User: The target is the L-amino acid N-acyltransferase YncA from Actinomycetospora: MTTEGPPTEQPEVRVRRAGAPDGDAVAALRRAWVEQRGRVAPGADPGFERGFATWWRAELSHHAVWVAEVRSGSGWGVVGSLDVAEVAAMPAPGRPGERWGYVGSLVALGAAPRGVPRRLLGAAVTHARERGLVRLVLRPSPAGAAFYRAAGFTPAGDDIVVLPTAGGGPGGTG

The starting binder is a nanobody: EVQLVESGGGLVQAGGSLRLSCVASGIILRLETTAWYRQPPGNERDWVATIKGEQTDYADSVKGRFTVSRDNAKNTLYLQMNSLEPEDTATYYCWDFMRDIWGQGTLVTVSS

Modelled complex:
Amino acid sequence: MTTEGPPTEQPEVRVRRAGAPDGDAVAALRRAWVEQRGRVAPGADPGFERGFATWWRAELSHHAVWVAEVRSGSGWGVVGSLDVAEVAAMPAPGRPGERWGYVGSLVALGAAPRGVPRRLLGAAVTHARERGLVRLVLRPSPAGAAFYRAAGFTPAGDDIVVLPTAGGGPGGTG
Amino acid sequence: EVQLVESGGGLVQAGGSLRLSCVASGIILRLETTAWYRQPPGNERDWVATIKGEQTDYADSVKGRFTVSRDNAKNTLYLQMNSLEPEDTATYYCWDFMRDIWGQGTLVTVSS
């Protein structure tokens, strides 16, 4: 029965909003994820955790972050996260500023139970509806495109245009 | 309780047509993002088509051959499958995004 019903029993998973105390766990997840993908050597960038903690304290109030956790002994281990950077547009008379979200990161470790990315995305969409965000925006990887299309994301067409502004400076290596 | 029940699967010759149904209870399909997935024998589930409101989207492998639609009065999702190929053989599932709920599936076998 690999295909005919619900998956076989999975470890207990919960999805919850991350708060200020969760920074170290999210940083550890981020490191594990990039190392598992072979994007960096194990232990590369030894200053990452300190820099992440600084970012977390400074920026969390402009983000909504969720973690997916699995039971690990007597506690919980983080196996996935989703980050939404929230934007509040400038209001005008008769036009309250729109709020919208950029999904900057959706990651799940290779060992995470099936469905973790879908549950994280569902939590973000629920939040968007409850907070009145008018849209969620993201840049999908080619491998992730079907996942987001299945969830109802559509191309923005001509509604979003982009001007790249990064370039080679005196310090750039090109 | 939310339930999705697929029906309409069966054996069909290559080049033939078949229409699948997914009857929903406990949710209003007009307000949902819902999709069809399929699971070929021995493979993972693949996304087929999504409907949200009036918008539809399709996997490249079925575009032009399959059409997803919804009957709001019957709270039923349909998948019209035309020009079927043996590669379309799979168990077909309907799925609701927000609740992450699947039906039990309906088997489609396309013979060459």

Where is the site?

Expert: It covers the target's helical residues Arg118, Leu121, Gly122, Val125, Thr126, Arg129, Ala146, Arg149, Ala150 and Ala151, plus loop residues Gly152, Phe153 and Thr154. Numbering runs sequentially along each chain, without an antibody scheme. All structures are computed, and each outcome comes from comparing predicted interfaces rather than from measurement.

User: Call the best design so far the parent. What does the binder mutation Thr50 to Ile do in CDR2?

Expert: This mutant underperforms the starting design in silico. It trades a hydroxyl for more hydrocarbon, but neither design docks reliably, so contacts cannot explain the difference.

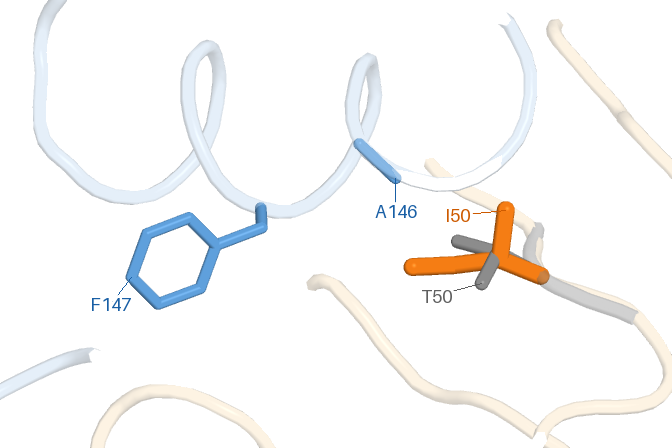
Thr50 to Ile near target Ala146 and Phe147, with the parent overlaid on the mutant's pose, the old side chain gray, the new one orange and target residues blue. The close-ups each come from a single predicted structure, whose polar contacts are dashed; the text follows the consensus of the predictions, so the two can differ.

User: And Asp100 to Tyr, in CDR3?

Expert: It is expected to be a weaker binder. A small acid becomes a large aromatic residue, but the nanobody's placement is uncertain before and after, leaving the cause open.

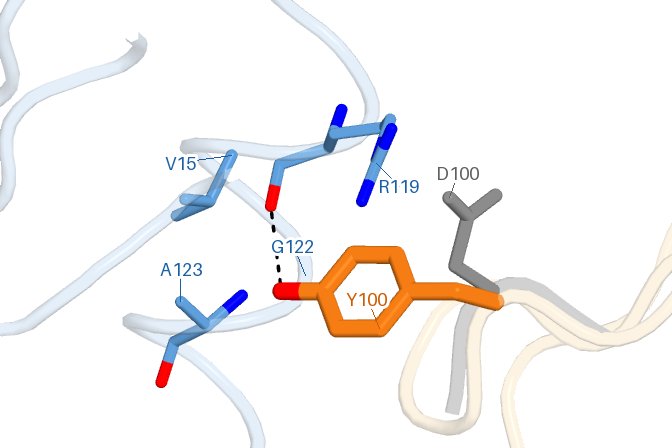
Asp100 to Tyr near target Val15, Arg119, Gly122 and Ala123, with the parent overlaid on the mutant's pose.

User: What about Arg99 to Lys, also in CDR3?

Expert: This one outperforms the start in silico and becomes the parent. The nanobody now settles into a defined position. Lys99 keeps the positive charge and has no consistent contact with the target, so its effect may be indirect.

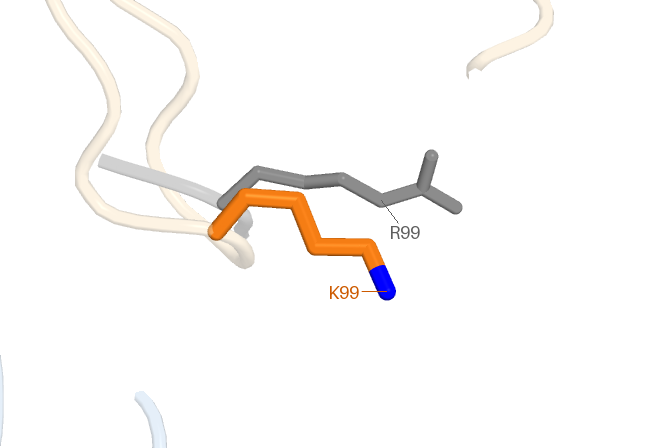
Arg99 to Lys, with no target residue near enough to draw.

User: How does Thr50 to Phe fare?

Expert: It underperforms heavily in silico. In the parent, Thr50 rests against target Ala150 and hydrogen-bonds to its backbone, whereas the mutant has no dependable placement. Phenylalanine's side chain cannot make that bond, and its ring is probably too large for the space.

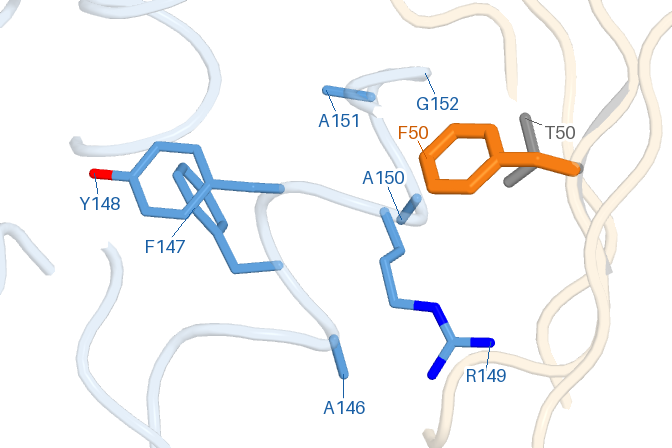
Thr50 to Phe overlaid on the parent's pose, beside target Ala146 through Gly152.

User: What happens with Ala35 to Trp, in CDR1?

Expert: A much weaker binder is expected. Ala35 only grazes target Ala150, and with tryptophan the docking becomes uncertain. The bulky indole plausibly keeps the target helix from sitting close to the nanobody.

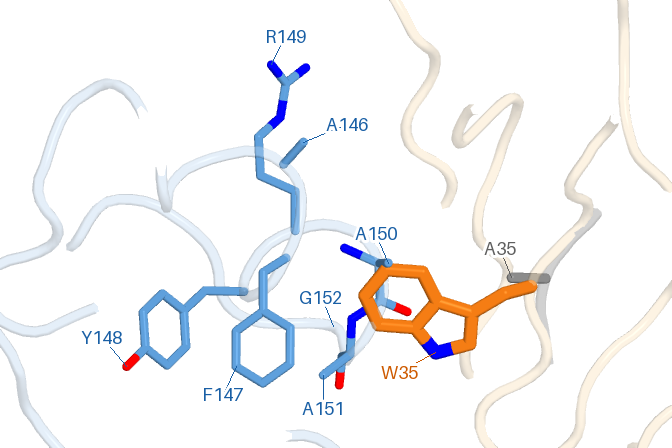
Ala35 to Trp overlaid on the parent's pose, beside target Ala146 through Gly152.

User: And Asp100 to Leu?

Expert: In silico, it underperforms by a wide margin. Asp100 forms a salt bridge with target Arg118. Leucine is similar in size but uncharged, so it cannot make that bridge, and the mutant has no clear position on the target.

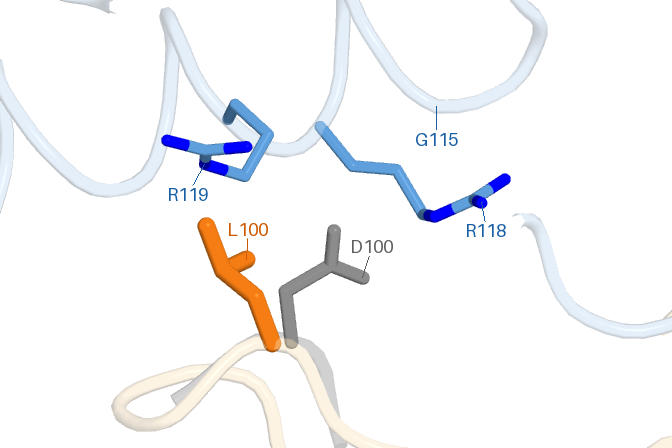
Asp100 to Leu overlaid on the parent's pose, near target Gly115, Arg118 and Arg119.

User: And Asp100 to Gly?

Expert: This mutant is expected to be a much stronger binder, and it becomes the parent, keeping Lys99. The salt bridge disappears, and Gly100 only brushes target Arg118. However, the backbones of binder Phe97 and Met98 now hydrogen-bond to that arginine, and Phe97 also lies against it, while Met98 leaves target Thr126 and Arg129.

Tyrosine and leucine also removed the charge and did worse, so charge removal alone is an unlikely explanation. Glycine's tiny size and flexibility probably let CDR3 refit around the arginine.

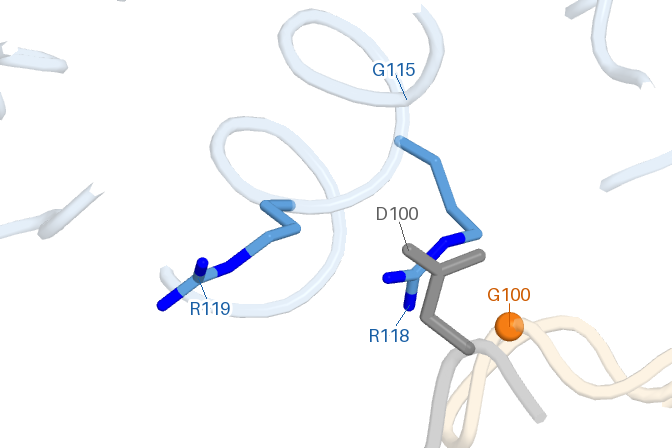
Asp100 to Gly, with target Gly115, Arg118 and Arg119.

User: What does Leu31 to Gln do in CDR1?

Expert: It underperforms the parent in silico, so leucine stays. Neither the nonpolar leucine nor the polar glutamine touches the target consistently, and the contacts do not account for the drop.

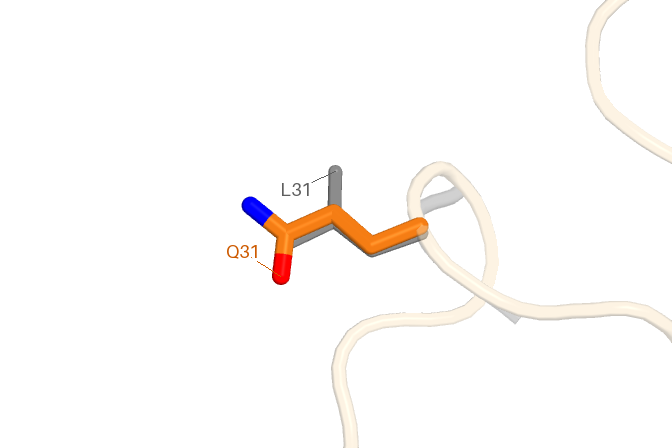
Leu31 to Gln, with no target residue within drawing range.

User: How about Tyr58 to Phe, in CDR2?

Expert: Predicted binding is about the same, and tyrosine is retained. Both residues hydrogen-bond to target Arg149 through the backbone, which suggests why the ring's hydroxyl matters little.

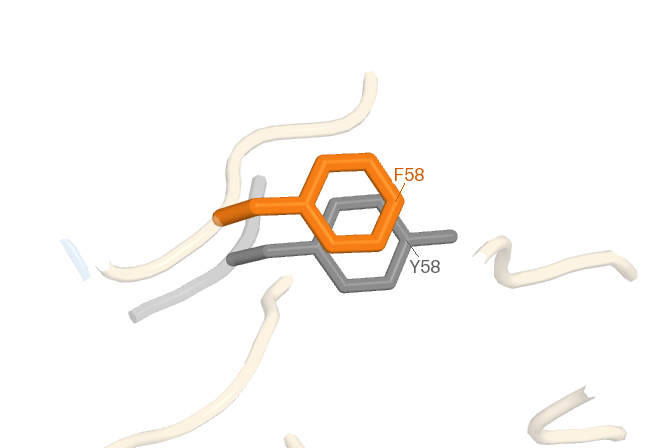
Tyr58 to Phe, with no target residue close enough to the side chains to show.

User: What comes of Lys52 to Asn, in the same loop?

Expert: The mutant outperforms in silico, so Asn52 joins Lys99 and Gly100 in the parent. Lysine had no lasting target contact, while asparagine lightly touches target Gly152. A shorter, neutral side chain may sit more easily by this loop, though so faint a contact is thin evidence.

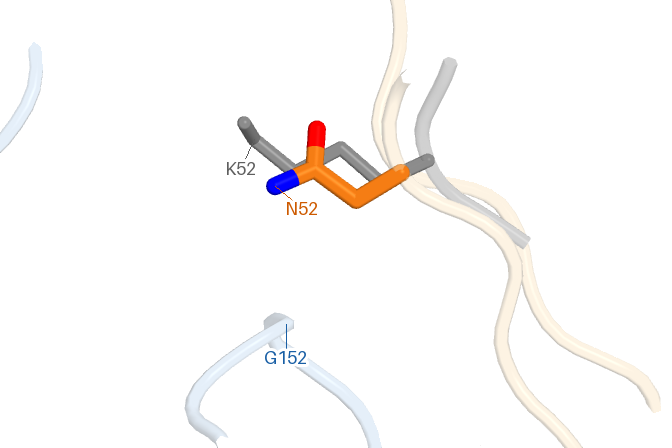
Lys52 to Asn, with target Gly152.

User: And Asp57 to Glu, also in CDR2?

Expert: It is expected to be a weaker binder than the parent. Glutamate preserves the salt bridge to target Arg149 and adds packing against target Thr154. The longer, more flexible side chain may hold the bridge less favorably, and an added contact need not improve a design.

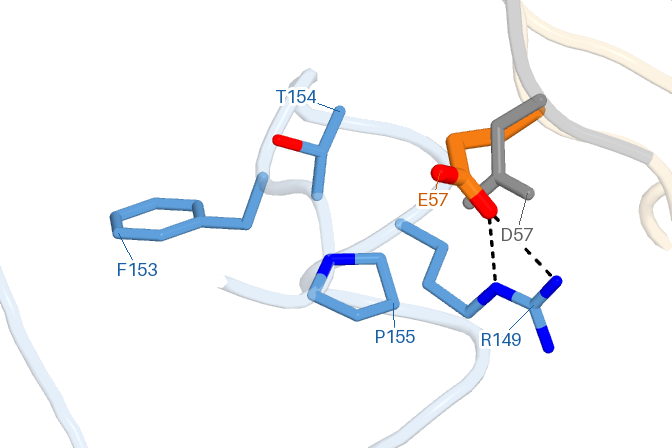
Asp57 to Glu, with target Arg149, Phe153, Thr154 and Pro155.

User: What about Asp57 to Pro?

Expert: That mutant underperforms severely in silico, and aspartate stays. The salt bridge with target Arg149 gives way to a glancing contact, and binder Phe97 and Met98 both lose their packing against target Val125. Losing the charge, perhaps together with proline's rigid backbone, seems to disturb the wider interface.

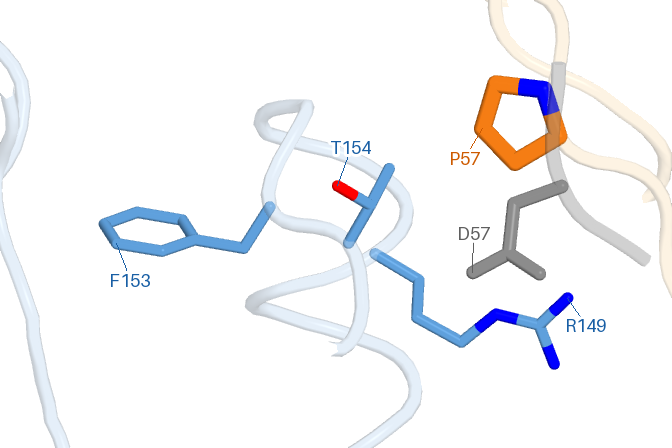
Asp57 to Pro, with target Arg149, Phe153 and Thr154.

User: How does Tyr58 to Phe behave now that the parent has Asn52?

Expert: It performs on a par with the parent in silico and is not adopted. The backbone hydrogen bond to target Arg149 persists. Binder Phe97 loses contact with target Val125, while binder Lys63 is no longer near the like-charged Arg149, and those changes may offset each other.

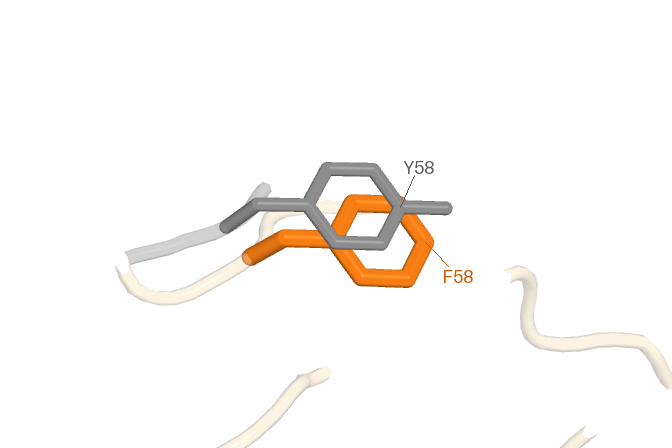
Tyr58 to Phe, with no target residue near enough to the side chains to appear.

User: What does Arg30 to Glu do in CDR1?

Expert: Expected binding is essentially unchanged, so arginine remains. Neither residue engages the target steadily, which probably explains why reversing the charge is tolerated.

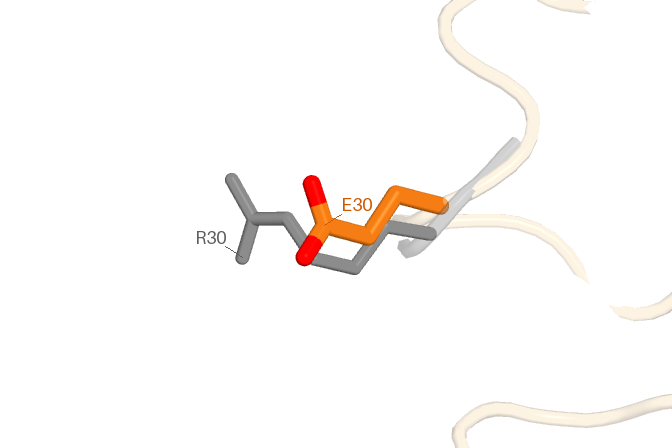
Arg30 to Glu, with no target residue in drawing range.

User: And Leu31 to Gln on this parent?

Expert: It comes out roughly level in silico and is not carried forward. Again, neither residue has a stable target contact, so the contacts leave unexplained why this mutation hurt the earlier parent.

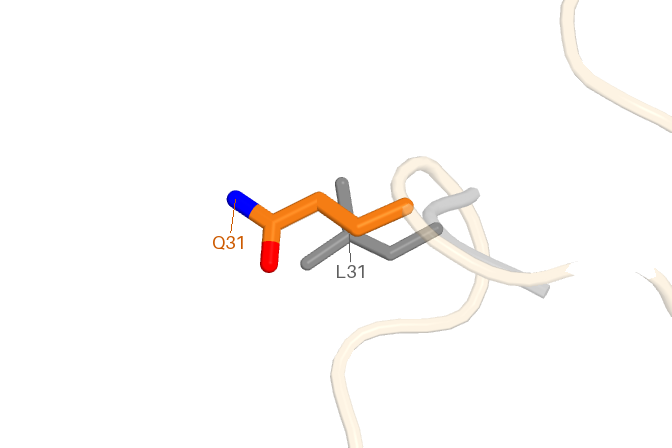
Leu31 to Gln, with no target residue close enough to display.

User: Which design is best overall?

Expert: The one combining Lys52 to Asn, Arg99 to Lys and Asp100 to Gly. It far outperforms the start in silico and has a confidently predicted interface.

Its sequence is: EVQLVESGGGLVQAGGSLRLSCVASGIILRLETTAWYRQPPGNERDWVATINGEQTDYADSVKGRFTVSRDNAKNTLYLQMNSLEPEDTATYYCWDFMKGIWGQGTLVTVSS

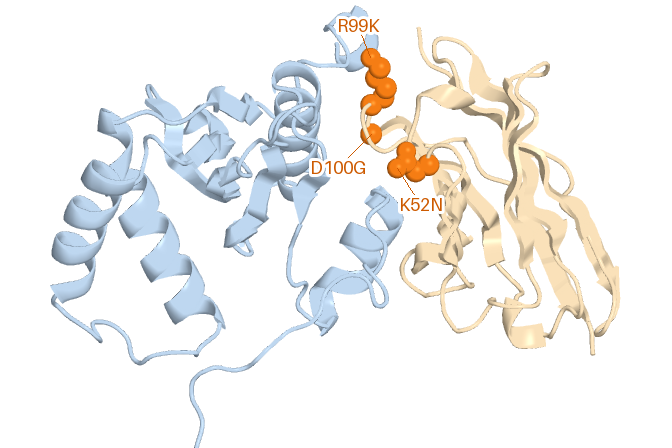
The whole complex, with the target pale blue, the binder pale orange and side chains that differ from the start as orange spheres.

User: What does this target want from a binder?

Expert: The predictions favor large nonpolar side chains against its helices and polar partners for Arg118 and Arg149. Binder Phe97 covers target Arg118, Leu121, Gly122, Val125 and Ala151, binder Met98 meets target Gly122 and Val125, and both make backbone hydrogen bonds to Arg118. Glycine at binder position 100 appears to enable that fit. The binder's aromatic Tyr37, Trp47 and Trp95 gather around target Ala150, and its Thr33 rests on target Ala151, though none of these packing residues was varied.

In CDR2, the predictions favor a small hydroxyl-bearing threonine at 50, bonding to the backbone of target Arg149 and Ala150, and a short acid at 57, pairing with Arg149. Position 58 accepts tyrosine or phenylalanine. Asn52 and Lys99 are preferred despite little or no direct contact.

They disfavor isoleucine or phenylalanine at binder position 50, tryptophan at 35, leucine or tyrosine at 100, and glutamate or proline at 57.